Engineer: The target is a UPF0033 domain-containing protein from Asticcacaulis: MTNLTKYIVDARGHRCPVPTLRLRKRLEETSQGTVVILWVDDPMAKVDVPHFCNKNNYIITSFNFEGDFMTFAVTRSGAD

The starting antibody Fv, VH and VL, is: VH: QVQLVQSGAEVKKPGSSVKVSCKASGGSFSNKGVSWVRQAPGQGLEWMGGIIQILDLTNYAQKFQGRVTITADESSAYMELSSLRSEDTAVYYCATSEGEPTMTLFDYWGQGTLVTVSS VL: DIQMTQSPSTLSASVGDRVTITCRASQNINDYLAWYQQKPGKAPNLLIYKADTLQTGVPSRFSGSGSGTEFTLTISSLQPDDLATYYCQQHLKYPTFGQGTKVEVK

Computed backbone of the complex, before any changes:
């Protein structure tokens, strides 16, 4: 049974830098073969999250609106 | 149900550029990821890159970095490939996924656009 | 770059046969593996994603299995309509495809 909440980072209610720092922490805690889902409602996340991922060689594979918040699916590029 | 219609076949000379379009009917690209995948004659499939338009986020396969530009507006996506060579002869597909925007999984495909590069 | 390797490159089988195609990833992709069917002159058609989830409308004779680096596509009883080339594709990161397996029906 897959526990999908293990791979969800809920950063709603927080502003930069908390969402991206929590994202990095979870990515460091998971294996290379996983996708982490960031939940965020900071309006600047549409700019901040892509910038952060580019800087750290993380790959955004999907993005969605969930009404009041955004979701980003993020994986590592496989950096050693 | 999204339908993807691509621009027509093209014949190009080496060193030139080609721009292929992909139009969504019955939907829009504003909340979707769109990818471009090519297939040389008798060969396999090769992802070139993709865009998530609402994020202004593009990613390119390393092989095509510097030669490919992918753009999109609300109803159309475009792929431009520059400095064409004979090995760029291929069918070029646009592809999307239903549901969440993604550049990595493709359940809707355009009909394909043949680009022939010859002297 | 995640390299995907399929085997066999081609196979011939009779109607009713069980057909198995394998796909190996150069690194762990967990279950982020898709299978596509492509008939001559047509765009690819998604069969399976997340290693074992059947796309809507795909016949139940198609199934997928595997995780990590080794995956299989199985056609439980080959039909004439299954003449096609099959591709695996990892969808964990920037997509990469296997080289394809051409299935011929006798």
């Amino acid at each position: 049974m897959t526990n999908l909440t293990k791979y969800i980072v809920d950063a709603r209610g927080h502003r930069c830098p908390v969402p991206t720092l929590r994202l990095r922490k979870r990515l460091e805690e998971t294996s290379q073969g996983t996708v982490v889902i960031l939940w965020v409602d900071d309006p600047m996340a549409k700019v901040d999250v892509p910038h952060f991922c580019n800087k750290n060689n993380y790959i955004i594979t999907s993005f969605n609106f969930e009404g009041d918040f955004m979701t980003f699916a993020v994986t590592r590029s496989g950096a050693d | 149900q999204v339908q993807l219609v691509q621009s027509g076949a093209e014949v190009k000379k080496p060193g030139s550029s080609v721009k292929v379009s992909c139009k969504a009917s019955g939907g829009s690209f504003s909340n979707k990821g769109v990818s471009w995948v090519r297939q040389a004659p008798g060969q396999g499939l090769e992802w070139m890159g993709g865009i998530i338009q609402i994020l202004d986020l593009t990613n390119y396969a390393q092989k095509f970095q510097g030669r490919v530009t992918i753009t999109a507006d609300e109803s159309s996506a475009y792929m431009e490939l520059s400095s064409l060579r004979s090995e760029d002869t291929a069918v070029y597909y646009c592809a999307t996924s239903e549901g969440e925007p993604t550049m990595t999984l493709f359940d809707y495909w355009g009909q394909g656009t043949l680009v022939t590069v010859s002297s | 770059d995640i390299q995907m390797t399929q085997s066999p490159s081609t196979l011939s089988a009779s109607v009713g046969d069980r057909v198995t195609i394998t796909c190996r990833a150069s690194q762990n992709i967990n279950d982020y593996l898709a299978w596509y069917q492509q008939k001559p002159g047509k765009a690819p058609n998604l069969l399976i994603y997340k290693a074992d989830t059947l796309q809507t409308g795909v016949p139940s004779r198609f199934s997928g299995s595997g995780s990590g680096t080794e995956f299989t596509l199985t056609i439980s009883s080959l039909q004439p309509d299954d003449l096609a080339t099959y591709y695996c594709q990892q969808h964990l990161k920037y997509p990469t495809f296997g080289q394809g397996t051409k299935v011929e029906v006798k």

Analyst: All structures and outcomes here are predicted rather than measured, so real binding may differ.

Engineer: Numbering sequentially along each chain, the first edits are VH L55F and VL L92Y. Leu55 sits against target Lys46, Phe63 and Phe72, and Leu92 against target Gly33. Is predicted binding stronger or weaker?

Analyst: Much weaker, with no reliable bound arrangement. Either aromatic ring may be too bulky, but their effects can't be separated. The starting design remains the parent sequence.

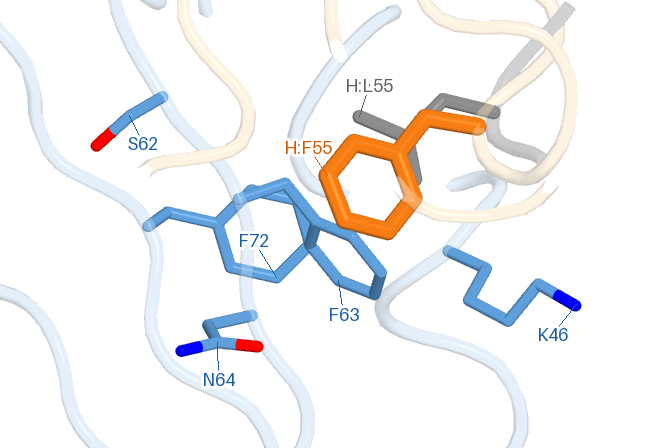
VH L55F overlaid on the parent's pose, with the old side chain gray, the new one orange, and target residues including Lys46, Phe63 and Phe72 blue. The close-ups each come from a single predicted structure, whose polar contacts are dashed; the text counts only contacts that most of the models share.

Engineer: VL Tyr94 rests on target Ile59. Could Y94L give a tighter hold?

Analyst: No, the predicted hold stays similar, and the edit isn't kept. Leucine also meets Ile59, suggesting that this hydrophobic contact doesn't require a ring.

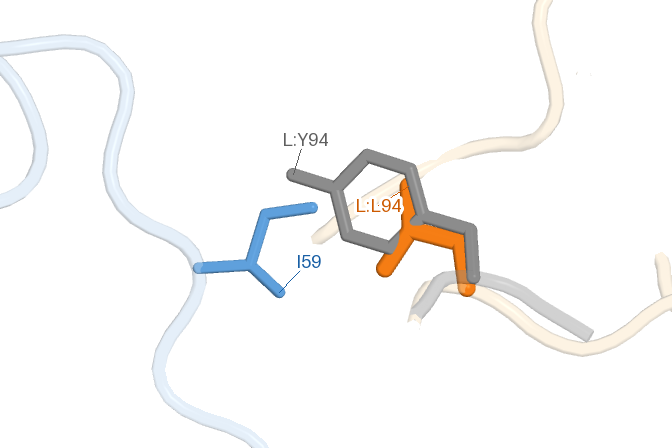
VL Y94L beside target Ile59.

Engineer: VH L55A shortens the leucine touching target Lys46, Phe63 and Phe72. Does this variant hold on more tightly?

Analyst: Seemingly not; its predicted grip loosens sharply, so Leu55 stays. No convincing pose emerges. Alanine is probably too short to cover those two phenylalanines.

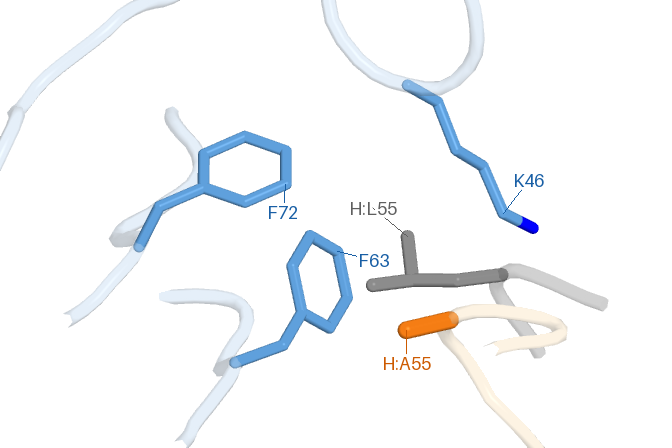
VH L55A with target Lys46, Phe63 and Phe72.

Engineer: VL Leu92 touches target Gly33, while VL Lys93 contacts target Ile59 and hydrogen-bonds to the backbone of Arg76 and Ser77. What is the net effect of L92M with K93E?

Analyst: A large predicted loss in binding, and neither is kept. The antibody can't be placed with confidence. Reversing the charge could be responsible, but so could the methionine.

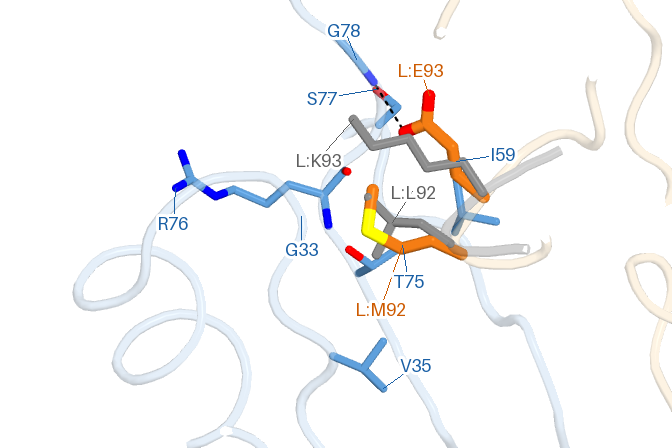
VL L92M and K93E with target Gly33, Ile59, Arg76 and Ser77.

Engineer: VH Leu57 lies against target Ile60, and VH Met103 pairs backbone to backbone with target Thr61. Is the L57N, M103I variant a poorer binder?

Analyst: No, it is predicted to be better, and becomes the parent sequence. Asn57 hydrogen-bonds to Asn54 on the target's helix, Ile103 keeps the backbone pairing, and VH Ile52 and Leu55 now cover target Ile60. Adding a polar bond while neighbours take over the packing may help, though neither edit is isolated.

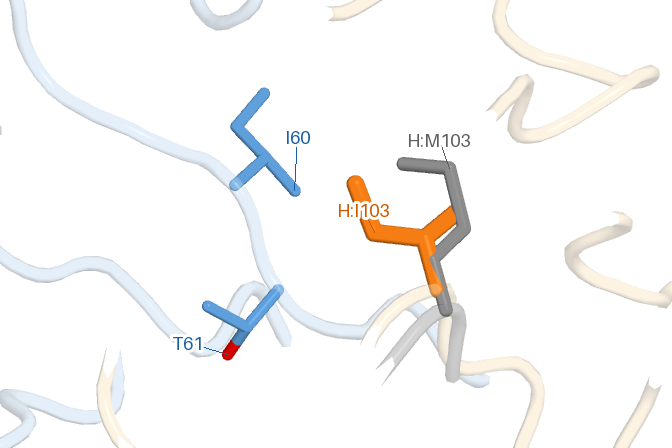
VH M103I with target Ile60 and Thr61.

Engineer: Next come VH L55I and I103S. Leu55 now touches target Lys46, Pro50, Ile60, Phe63 and Phe72, and Ile103 pairs with target Thr61. Stronger or weaker?

Analyst: Far weaker in the prediction, so both are dropped. Ile55 reaches the same partners, and Ser103 even adds a bond to Thr61. However, VH Pro101 and Thr102 lose their bonds to the target strand's backbone, and VH Ile52 leaves target Ile60. Either edit may shift how the loops sit.

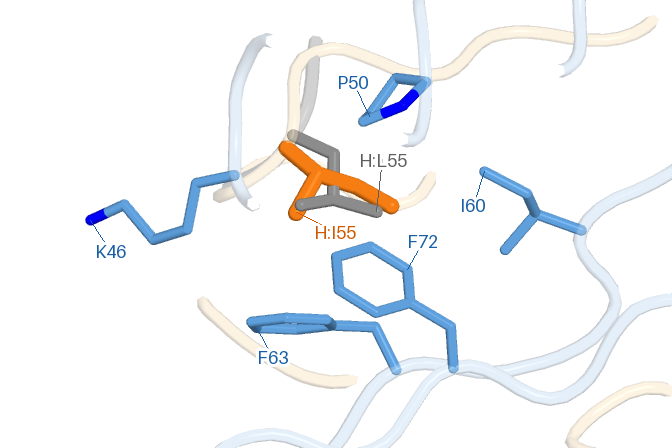
VH L55I among target Lys46, Pro50, Ile60, Phe63 and Phe72.

Engineer: VH Asn59 grazes target Ile59 and Ile60, and VL Tyr94 rests on that same Ile59. Could VH N59G with VL Y94F tighten the hold?

Analyst: No, the modelled hold is much looser, and the parent sequence stands. Phe94 actually adds contacts with target Thr61 and Thr75, while VL Leu92 and Lys93 lose some packing. The contacts don't readily explain so large a drop.

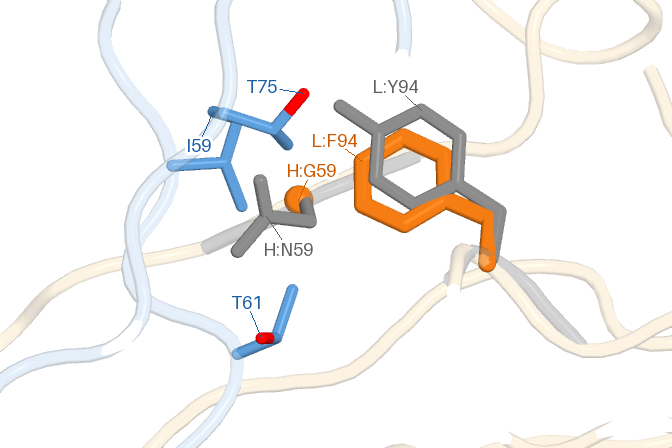
VL Y94F and VH N59G near target Ile59, Thr61 and Thr75, with the parent overlaid on the variant's pose.

Engineer: VL Asn28 only brushes target Gly33. Does the N28L variant hold on more tightly?

Analyst: Seemingly not; its predicted grip stays similar, and Asn28 is retained. Leucine also just skims Gly33, probably burying too little surface to matter.

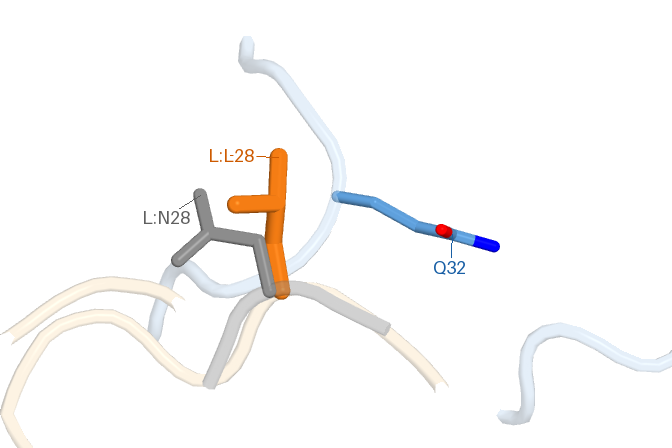
VL N28L near target Gln32.

Engineer: VH Asn57 hydrogen-bonds to target Asn54. What is the net effect of N57S?

Analyst: A net loss in computed binding, so Asn57 stays. Serine loses that bond and merely grazes target Pro50 and Ile60. It is probably too short to reach Asn54, which suggests that polarity alone isn't enough here.

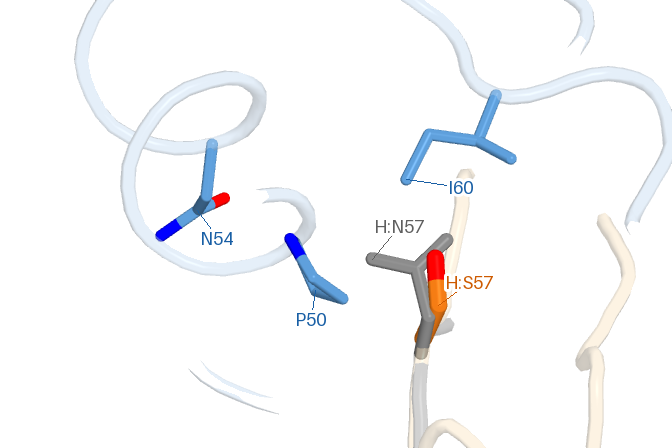
VH N57S with target Pro50, Asn54 and Ile60.

Engineer: VL Lys93 now bonds to target Gln32 and the Arg76 backbone, and touches Thr75 and Gly78. Is the K93T variant a poorer binder?

Analyst: No, it is a better predicted binder and the new parent sequence. Thr93 keeps only the Arg76 bond. VH Asn59 and Ile103 gain packing against target Ile59, and VL Tyr94 against target Ser77, although VH Pro101 loses its backbone bond to target Phe63. A shorter, less flexible side chain may let its neighbours settle closer.

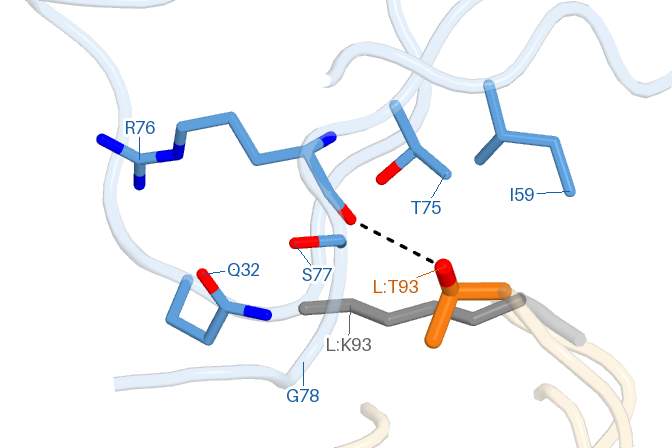
VL K93T with target Gln32, Thr75, Arg76 and Gly78.

Engineer: Now take VH L55W and N57S with VL N28Y. Leu55 occupies the patch around target Phe63 and Phe72, Asn57 meets target Pro50 and Asn54, and Asn28 skims target Gln32 and Gly33. Stronger or weaker?

Analyst: Much weaker as modelled, with no dependable pose, and none is kept. N57S is already unfavorable alone, and tryptophan may overfill the leucine's site, but their shares are unknown.

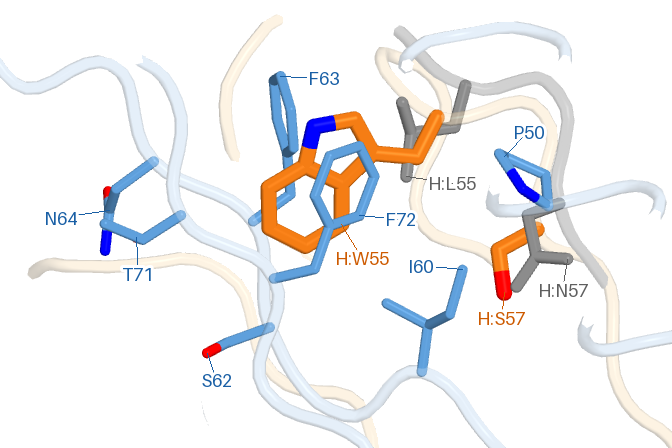
VH L55W and N57S overlaid on the parent's pose, near target Pro50, Ile60, Phe63 and Phe72.

Engineer: VL Leu92 leans on target Gly33. Could L92A give a tighter hold?

Analyst: No, a looser hold is expected, so the parent sequence stands. Ala92 still touches Gly33, but VL Asn30 loses its bond to that glycine's backbone, even as VH Pro101 regains its bond to target Phe63. Leucine may help seat VL against the target loop in this sequence.

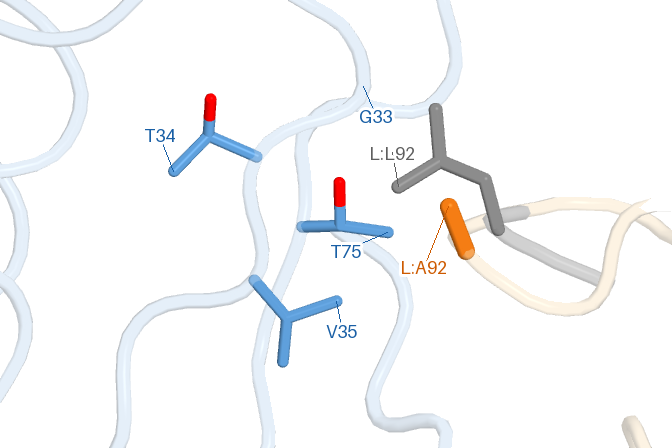
VL L92A with target Gly33, Thr34, Val35 and Thr75.

Engineer: VL Asn30 and Thr93 bond to the target backbone at Gly33 and Arg76 respectively, and VL Tyr32 covers target Val35. Does the N30T, Y32K, T93E variant hold on more tightly?

Analyst: Seemingly not; its predicted grip loosens greatly, and the edits are dropped. Thr30 and Lys32 make no lasting contact, while Glu93 bonds to the backbone of target Gly78 instead. Losing both CDR-L1 contacts plausibly contributes.

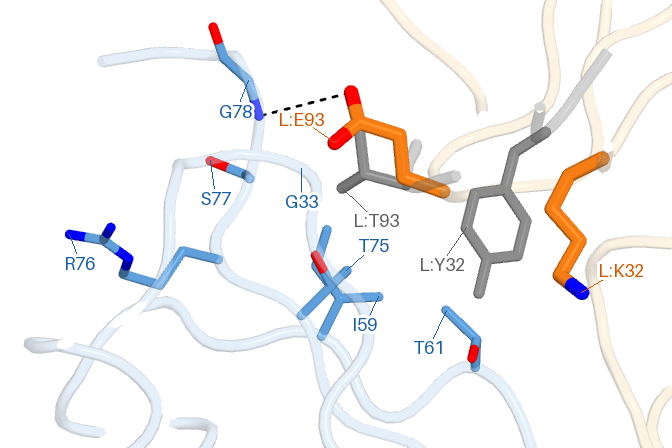
VL T93E and Y32K with target Gly33, Arg76 and Gly78.

Engineer: VH Thr104 touches target Thr61, and VL Thr93 bonds to target Arg76. What is the net effect of VH T104D with VL T93P?

Analyst: A large loss in predicted binding, so both threonines stay. There is no trustworthy pose to inspect. Proline can't donate a hydrogen bond, and aspartate's charge is costly to bury, so either might be responsible.

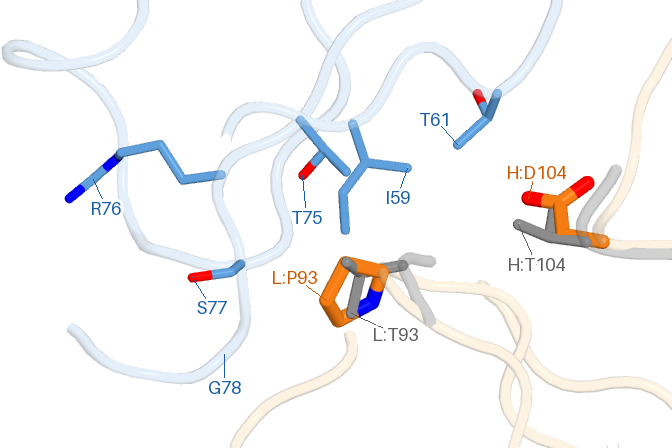
VL T93P and VH T104D with target Ile59, Thr61 and Arg76.

Engineer: Consider VH N31K with VL N30K and Y32T. Asn31 brushes target Phe63 and Asn64, Asn30 bonds to target Gly33, and Tyr32 covers target Val35. Is this variant a poorer binder?

Analyst: Yes, poorer by prediction, and it isn't carried forward. Lys30 touches Gly33 without the hydrogen bond, while Lys31 and Thr32 find no stable partner. Again, losing the CDR-L1 bond and aromatic packing may be the cost.

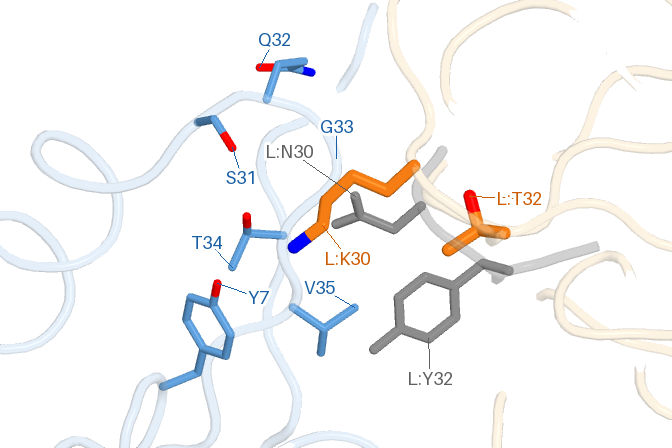
VL N30K and Y32T with target Gln32, Gly33 and Val35.

Engineer: VH Ile54 nestles against target Phe63 and Phe65. Pick the word for the I54W variant's binding: stronger or weaker?

Analyst: Weaker, by a wide predicted margin, so Ile54 stays. Tryptophan keeps both partners and adds target Lys46, but VH Asn57 loses contact with target Pro50. The large ring may push CDR-H2 out of position despite touching more of the target.

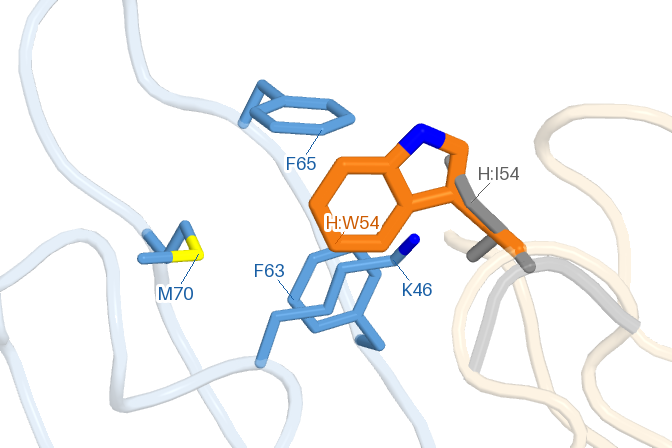
VH I54W with target Lys46, Phe63, Phe65 and Met70.

Engineer: VH Asn57 meets target Pro50 and Asn54, VL Tyr32 covers target Val35, and VL Leu92 touches target Gly33. Could N57D, Y32D and L92F together tighten the hold?

Analyst: No, the computed hold is far looser, and none is adopted. No clear binding mode emerges. Burying new negative charges or crowding the target loop with phenylalanine could each contribute.

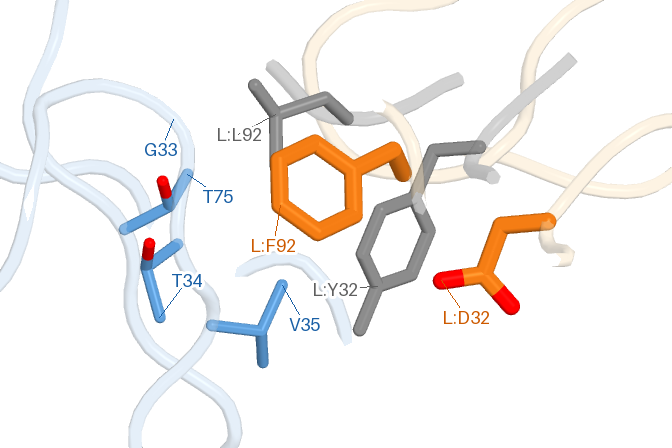
VL L92F and Y32D with target Gly33, Thr34, Val35 and Thr75.

Engineer: VH Pro101 now only grazes target Thr61, Ser62 and Asn64. VL Leu92 touches target Gly33, and VL Tyr94 touches target Ile59 and Ser77. Does the P101I, L92A, Y94L variant hold on more tightly?

Analyst: Seemingly yes; predicted binding improves, and this becomes the parent sequence. Ile101 lies against target Phe63 and pairs with its backbone, while VH Glu100 and Thr102 engage target Ser62. Ala92 makes only glancing contacts, and Leu94 keeps Ile59. Since L92A alone is unfavorable and Y94L is neutral in the starting design, better packing from P101I is plausible, but no variant isolates it.

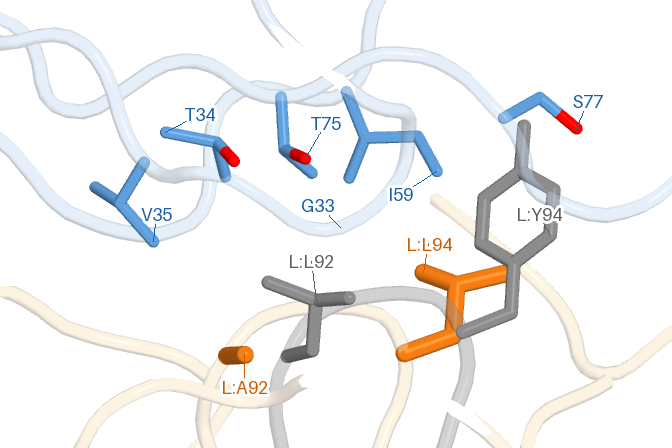
VL L92A and Y94L with target Gly33, Val35, Ile59 and Ser77.

Engineer: Which design is best overall?

Analyst: That variant, which is predicted to bind far better than the start. It carries VH L57N, P101I and M103I with VL L92A, K93T and Y94L: VH: QVQLVQSGAEVKKPGSSVKVSCKASGGSFSNKGVSWVRQAPGQGLEWMGGIIQILDNTNYAQKFQGRVTITADESSAYMELSSLRSEDTAVYYCATSEGEITITLFDYWGQGTLVTVSS VL: DIQMTQSPSTLSASVGDRVTITCRASQNINDYLAWYQQKPGKAPNLLIYKADTLQTGVPSRFSGSGSGTEFTLTISSLQPDDLATYYCQQHATLPTFGQGTKVEVK

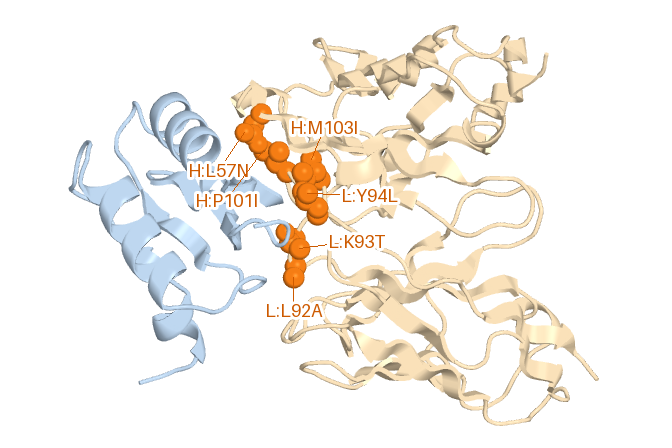
The final complex, with the target pale blue, the binder pale orange and side chains that differ from the start as orange spheres.

Engineer: What does this target want from a binder?

Analyst: The predictions favor a CDR-H3 that runs along the target strand from Thr61 to Phe63. In the confidently modelled final interface, VH Ile101, Thr102 and Ile103 bond to its backbone, both isoleucines add hydrophobic packing, and VH Glu100 bonds to target Ser62.

In CDR-H2, they favor medium aliphatic side chains, VH Ile54 and Leu55, on the patch formed by target Phe63, Phe65 and Phe72. Beside them, VH Asn57 supplies a neutral polar group that reaches target Asn54.

On VL, they favor Tyr32 over target Val35, threonine at 93, and leucine or tyrosine at 94 against target Ile59. Thr93 has no firm contact in the final complex, so its benefit may be indirect.

The clearest things to avoid are tryptophan at VH 54, alanine at VH 55 and serine at VH 57. Aromatics at VH 55 or VL 92, glutamate or proline at VL 93, and replacements for VL Tyr32 are also disfavored, though they appear only in combinations. Overall, the predictions seem to reward side chains that fit their site more than ones that simply touch more of the target.